Side-Chain Chemistry of a Nanobody Interface with a Copper Chaperone

A surface that mixes charged and hydrophobic groups poses a chemical dilemma: covering the hydrophobic ones is favorable, but stripping water from the charges beside them is costly. A nanobody faces this problem on a largely helical site of the cytochrome c oxidase copper chaperone from leotiomyceta.

Target sequence: MSWFFGSSKGAAEQTPAPAAAQSTSTEKPKPCCVCKTEKAARDDCMLFSKSDDPAQECKPLIEQYKACMAGYGFKV

Starting nanobody: EVQLVESGGGLVQPGGSLTLSCAASGSGLDLDIMAWYRQAPGKKRELVAGITDAGTINYMDSVKGRFTISRDNAKNSVYLQMNSLRAEDTAVYYCAAMTIYRVDAFYWGQGTLVTVSS

The predicted pose of the binder on its target:
Amino acid sequence: MSWFFGSSKGAAEQTPAPAAAQSTSTEKPKPCCVCKTEKAARDDCMLFSKSDDPAQECKPLIEQYKACMAGYGFKV
Amino acid sequence: EVQLVESGGGLVQPGGSLTLSCAASGSGLDLDIMAWYRQAPGKKRELVAGITDAGTINYMDSVKGRFTISRDNAKNSVYLQMNSLRAEDTAVYYCAAMTIYRVDAFYWGQGTLVTVSS
């Protein structure tokens, strides 16, 4: 049994991860409604930045959010 | 694209009040963060107040308790109620907004001048 750390379970997706957003319903989630942890981090950085260019200051968090969104097929 | 149009600026005496409004128009108007910035002569543009689509609000320290940000998602609009105005509040006020389709940059309005002077 390869129960361990899941490195050999290419279907680590045994947890409901592969279908979490898309197979539980016929609805397509909106961009507003996925990646909430990453969005919250970006929002907090942008909202509390004292820079006159907050997007530059928050770029690492923006990139994390964009990467999560890409996983749902959203081009943002 | 998104266009933001500010209104409500003007000349007001110290202690007075103004309400700024910003309406978004264009395509792709699912708005995300909306905010008000200001820029006084010789100073950097600074955040005055911001509000997320989840309702989280921040104010710069000097306006806290005097200014109130609110939004009306049905009208794609954001408002800034400015009370107890002071001379140091004199600036060009800019509306800023993101949409859920462009997550890495604000759209900006043209600015509206607020002058607080006797």
């Amino acid at each position: 049994m390869s129960w361990f750390f899941g490195s050999s379970k290419g279907a680590a997706e045994q947890t409901p991860a592969p279908a979490a957003a898309q197979s539980t319903s016929t609805e397509k989630p909106k961009p507003c409604c996925v990646c909430k942890t990453e969005k919250a981090a970006r929002d907090d950085c942008m909202l509390f930045s004292k820079s006159d260019d907050p997007a530059q200051e928050c770029k690492p968090l923006i990139e994390q959010y964009k990467a999560c969104m890409a996983g749902y097929g959203f081009k943002v | 694209e998104v266009q933001l149009v500010e209104s409500g600026g003007g000349l007001v005496q110290p202690g007075g009040s103004l309400t700024l409004s910003c309406a978004a128009s264009g395509s792709g108007l699912d708005l995300d963060i909306m905010a008000w910035y200001r820029q006084a002569p010789g100073k950097k543009r600074e955040l005055v107040a911001g509000i997320t689509d989840a309702g989280t609000i921040n104010y710069m320290d000097s306006v806290k308790g005097r200014f109130t940000i609110s939004r009306d998602n049905a009208k794609n609009s954001v408002y800034l109620q400015m009370n107890s105005l002071r001379a140091e509040d004199t600036a060009v006020y800019y509306c800023a907004a993101m949409t859920i389709y462009r997550v890495d940059a604000f759209y900006w309005g043209q600015g509206t001048l607020v002058t607080v002077s006797s």

All structures and changes in binding described here are predicted, not measured. Numbering is sequential along each chain and follows no antibody scheme.

The target presents charged K39, R42 and D43 next to nonpolar M46, L47 and F48. Initially, the binder's CDR1 and CDR2 loops share this stretch, while CDR3 also reaches target P31, Y65, K66 and V76. Each candidate carries script-chosen swaps in the best binder so far, the incumbent, and these are carried forward only if it ranks higher.

1. In a word, the prediction for T56I with T99S is neutral. Isoleucine in CDR2 rests on target L47 as threonine does, suggesting that the hydroxyl is dispensable. Position 99 in CDR3 makes no lasting contact with either side chain.

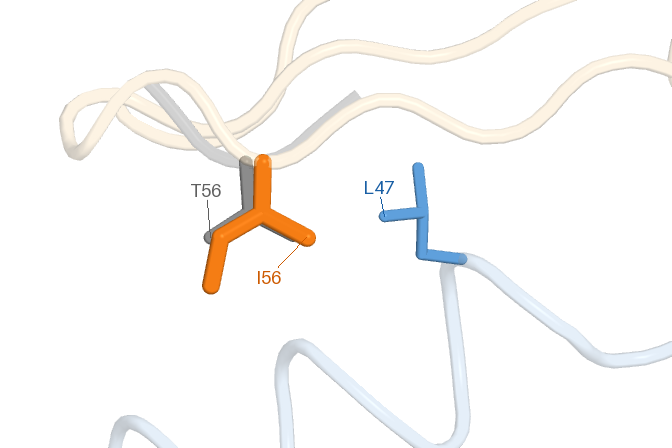
T56I beside target L47, with the old side chain gray, the new one orange and the target residue blue. Each close-up shows one of several predicted models, with close polar atoms joined by dashes; the discussion ignores those that don't recur across predictions.

2. For the T56G and Y101W variant, predicted affinity holds steady. Glycine gives up most of the contact with target L47. In CDR3, tryptophan lies against target P31, whereas tyrosine only grazes K75 and V76. The two effects may cancel, or both may be small.

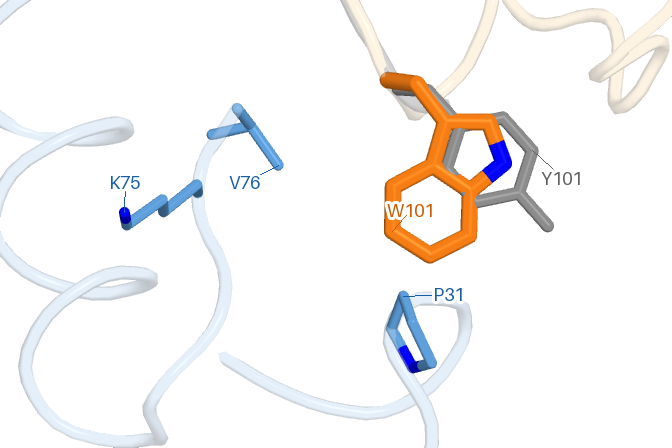
Y101W with target P31, K75 and V76.

3. Engineered into the incumbent, I33L and D104L loosen predicted binding. Residue 33 in CDR1 moves from target D43 and M46 to M46 and L47. In CDR3, residue 104 trades a salt bridge with target K66 for packing against I62, and neighboring V103 loses its backbone hydrogen bond to target R42. These polar losses may outweigh the new packing.

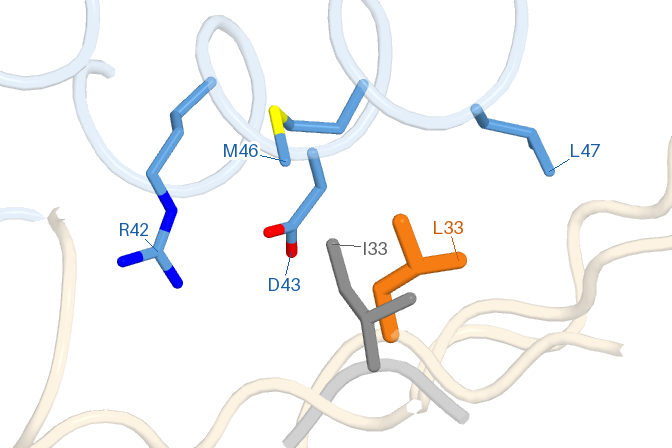
I33L with target R42, D43, M46 and L47.

4. Model output for D32W with T56V: impaired binding. The CDR1 aspartate forms salt bridges with target K39 and R42, while tryptophan finds no stable partner. Valine keeps target L47 and adds F48, so the bulky residue at 32 is the likelier cause.

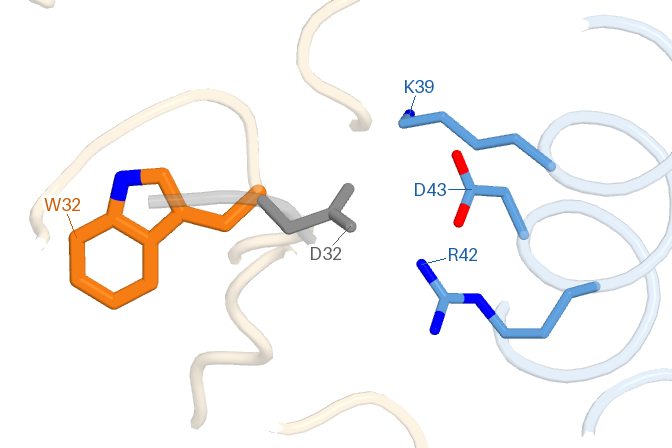
D32W with target K39, R42 and D43.

5. The computed effect of D30Q with N58D is, in a word, neutral. Glutamine in CDR1 reaches target C32 from a previously unengaged position. In CDR2, aspartate still lies against target L47 and F48 but lacks asparagine's hydrogen bond to the L47 backbone, a loss that added packing may offset.

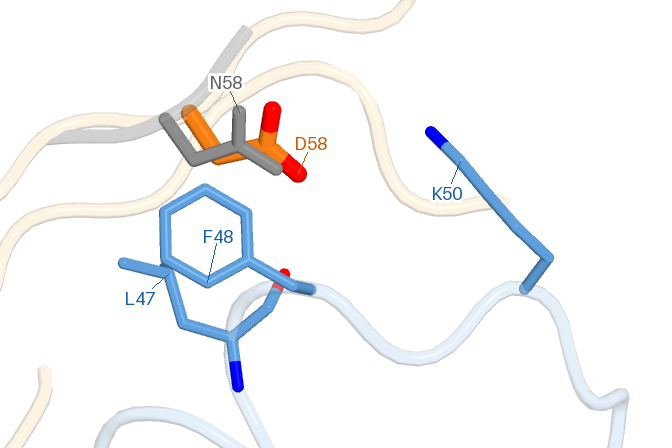
N58D with target L47, F48 and K50.

6. For the G50Q and V103Q variant, predicted affinity declines. In the incumbent, G50 in CDR2 skims target L47, while V103 contacts target Y65, K66 and V76 and bonds to R42 through its backbone. The candidate cannot be placed reliably on the target, so no new contacts can explain the result.

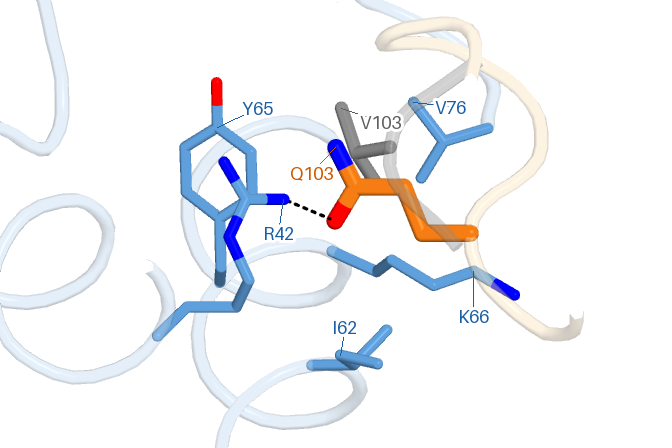
V103Q with target R42, I62, Y65, K66 and V76.

7. Introduced into the incumbent, G50D and M98Y weaken modelled binding. The swaps put a charge near target L47 and a rigid ring in place of the CDR3 methionine that lies on target R42 and M46. Either could disturb the fit, but the resulting complex is too uncertain to tell.

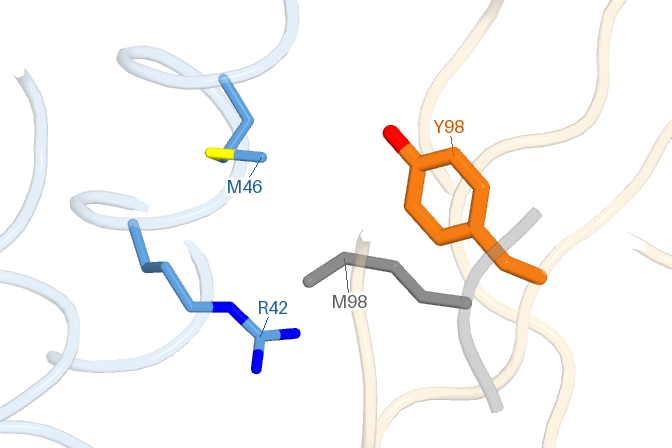
M98Y with target R42 and M46.

8. For T52G with Y101I, the model returns unaltered binding. Glycine in CDR2 gives up threonine's contact with target D43, while binder I33 gains target L47. Isoleucine at 101, like tyrosine, only brushes target K75 and V76. Neither original side chain appears essential.

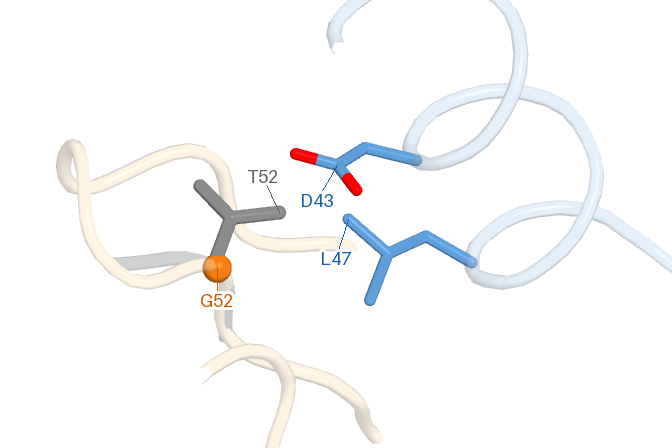
T52G with target D43 and L47.

9. One word sums up the prediction for D32E with T56H: neutral. Glutamate keeps the salt bridge to target R42, packs against K39 instead of pairing with it, and hydrogen-bonds to Y65. Histidine makes only glancing contact with target D44 and L47. The rearrangement seems to be an even exchange.

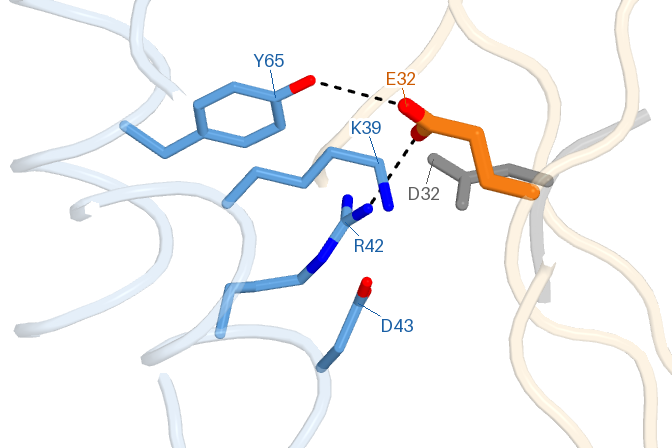
D32E with target K39, R42, D43 and Y65.

10. For the D32S and I33L variant, predicted affinity improves, and it becomes the incumbent. Serine replaces aspartate's salt bridges with hydrogen bonds to target R42 and D43, plausibly relieving repulsion from the latter. Leucine retains target D43 and M46 and adds L47. Elsewhere, binder K44 gains a salt bridge to target D52 as binder D104 loses its own. Neither swap can be credited alone.

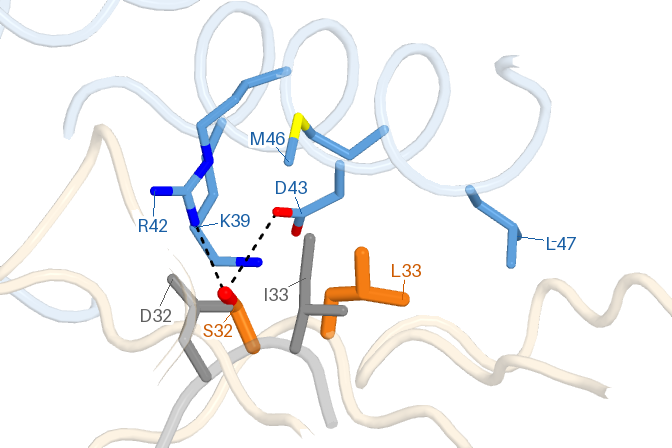
I33L and D32S with target K39, R42, D43, M46 and L47.

11. Built into the incumbent, V103E and F106S greatly loosen predicted binding. Glutamate touches target I62 but forfeits valine's contacts with R42, Y65, K66 and V76. Serine, also in CDR3, loses the phenyl ring's contact with target M46. Polar groups seem poor substitutes on these largely nonpolar surfaces.

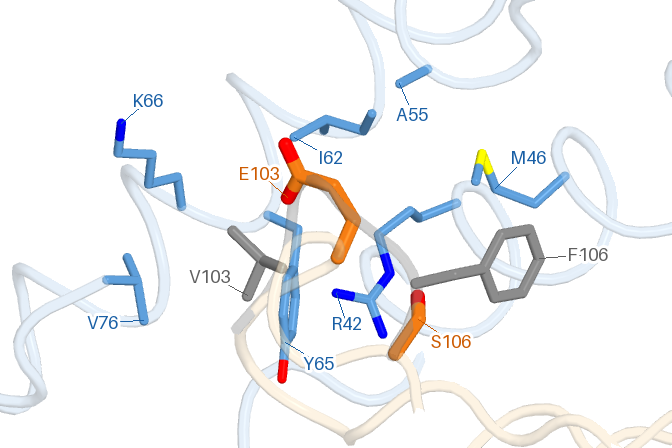
V103E and F106S with target R42, M46, A55, I62, Y65, K66 and V76.

12. Model output for S32Y with F106R: severely impaired binding. Tyrosine loses serine's hydrogen bonds to target R42 and D43, and arginine leaves target M46, scarcely reaching P54. The nanobody shifts, and its L33 comes off target M46 and L47. Lost hydrophobic cover probably contributes.

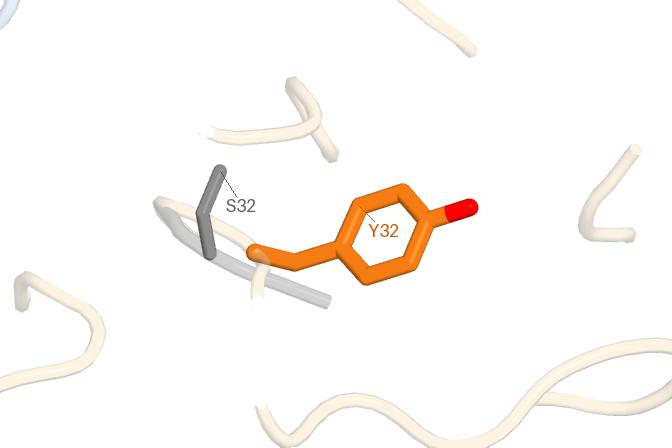
S32Y, with the old binder laid onto the new pose and no target residue near enough to draw.

13. In short, G50I with D53Y is predicted to be far worse. Isoleucine gains packing on target M46 and L47, but tyrosine in CDR2 abolishes the salt bridge to target K39. The binder moves and its S32 loses both hydrogen-bond partners. Bulk at 50, the missing charge, or both may be responsible.

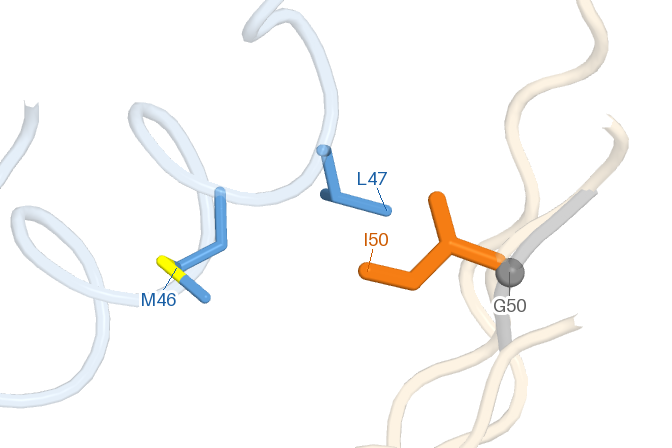
G50I with target M46 and L47, the old binder laid onto the new pose.

14. For the M98A and A105R variant, computed affinity improves, giving a new incumbent. Alanine relinquishes methionine's contacts with target R42 and M46, and position 105, also in CDR3, has no steady partner before or after. The binder settles differently: its I100 makes a backbone hydrogen bond to target R42, against which its V103 now packs. A smaller residue 98 may permit this, but contacts at the swapped positions do not explain the gain.

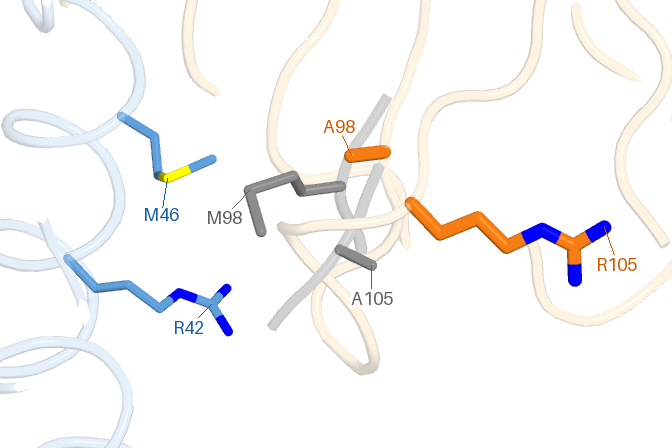
M98A and A105R with target R42 and M46.

15. Engineered into this incumbent, I100M and V103A sharply weaken predicted binding. Methionine keeps target K39 and adds C32, but the backbone hydrogen bond moves from target R42 to Y65. Alanine exchanges valine's packing on target R42, M46 and I62 for Y65, K66, V76 and a backbone bond to R42. The binder shifts, suggesting that the branched side chains support the incumbent's arrangement.

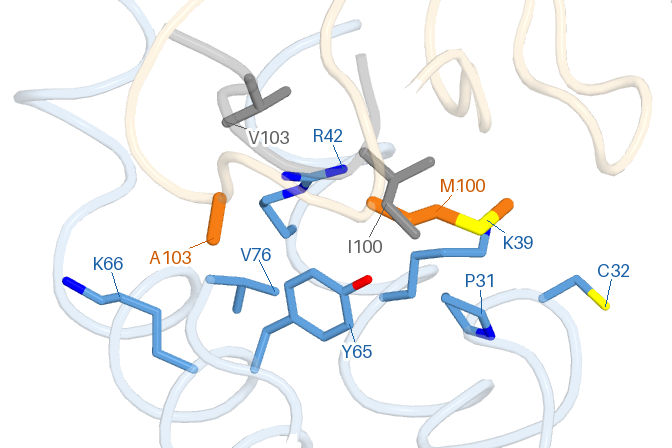
I100M and V103A with target P31, C32, K39, R42, Y65, K66 and V76.

16. For T56I with I100V, the model returns impaired binding. Residue 56 keeps target L47 and F48. The shorter valine touches target P31 and K39 but loses the backbone bond to R42 as the binder repositions. Since T56I is tolerated in the first candidate, suspicion falls on I100V.

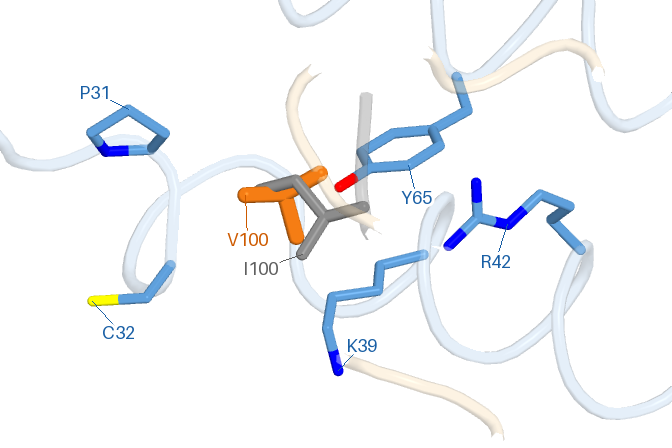
I100V with target P31, C32, K39, R42 and Y65.

17. In a word, the prediction for S32A with I57M is better, and both swaps enter the incumbent. Alanine gives up serine's hydrogen bonds, by now to target K39 and D43, and only skirts R42 and D43. Residue 57 in CDR2 stays at the margin of target L47 and F48, while binder I100 gains target Y65. That packing may help, although the contacts single out neither swap.

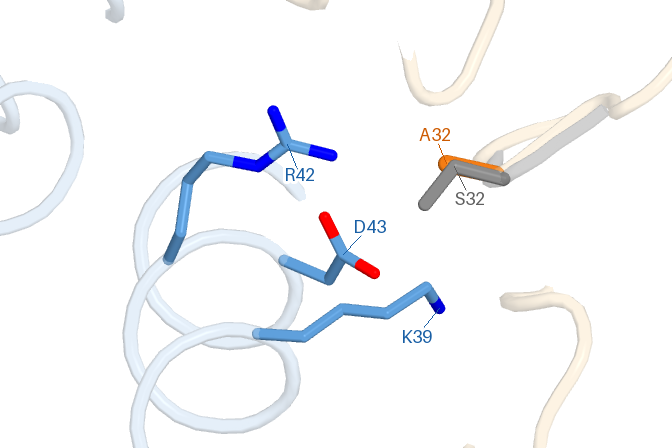
S32A with target K39, R42 and D43.

18. For the L33F and Y101F variant, expected affinity declines. Residue 33 keeps target M46 and residue 101 closes onto target V76, but binder T52 loses target D43. A ring at 33 may crowd its neighbors, though the contacts offer little explanation.

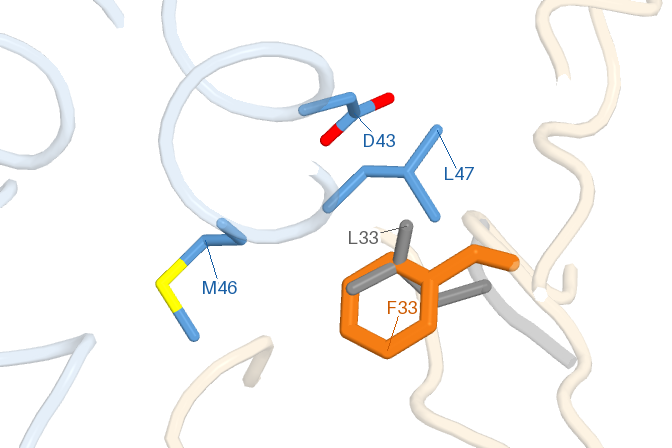
L33F with target D43, M46 and L47.

19. Placed in the incumbent, L33I and I100N greatly loosen modelled binding. Residue 33 slips from target M46 to D43. Asparagine hydrogen-bonds to target K39 and Y65 but lacks isoleucine's packing on Y65 and backbone bond to R42. The new polar contacts apparently cannot replace the aliphatic fit.

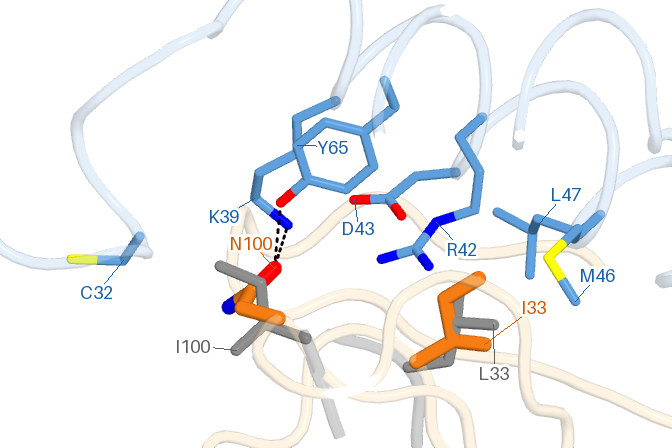
I100N and L33I with target C32, K39, R42, D43, M46, L47 and Y65.

The best design overall is candidate 17, predicted to bind far better than the starting nanobody, from which it differs by D32A, I33L, I57M, M98A and A105R.

Final sequence: EVQLVESGGGLVQPGGSLTLSCAASGSGLDLALMAWYRQAPGKKRELVAGITDAGTMNYMDSVKGRFTISRDNAKNSVYLQMNSLRAEDTAVYYCAAATIYRVDRFYWGQGTLVTVSS

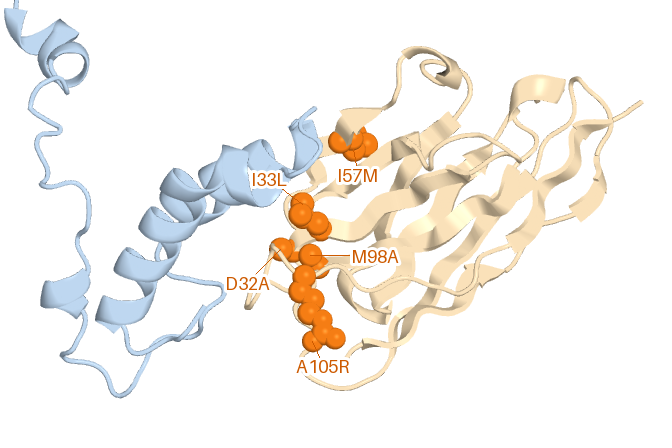
The final complex, with the target pale blue, the binder pale orange and the side chains that differ from the start as orange spheres.

The predictions favor a mainly hydrophobic interface secured by a few polar links. In the binder's CDR3, isoleucine at 100 lies against target K39 and Y65 and makes a backbone bond to R42, while valine at 103 covers target R42, M46 and I62. Such aliphatic residues can suit lysine and arginine, whose charges sit at the ends of hydrocarbon stems. Binder leucine 33 and phenylalanine 106 both cover target M46. In CDR2, aspartate 53 pairs with target K39, and the modest polar side chains at 52, 56 and 58 line target D43, L47 and F48, with some tolerance for substitution.

The favored designs also have small, uncharged residues at binder positions 32 and 98, even at the cost of direct contacts, and keep glycine at 50. The predictions argue against aromatic rings at 32 or 33, added bulk at 50, replacement of isoleucine 100 or valine 103, and polar residues at 106. Because the swaps come in pairs, each of these positional preferences remains an inference.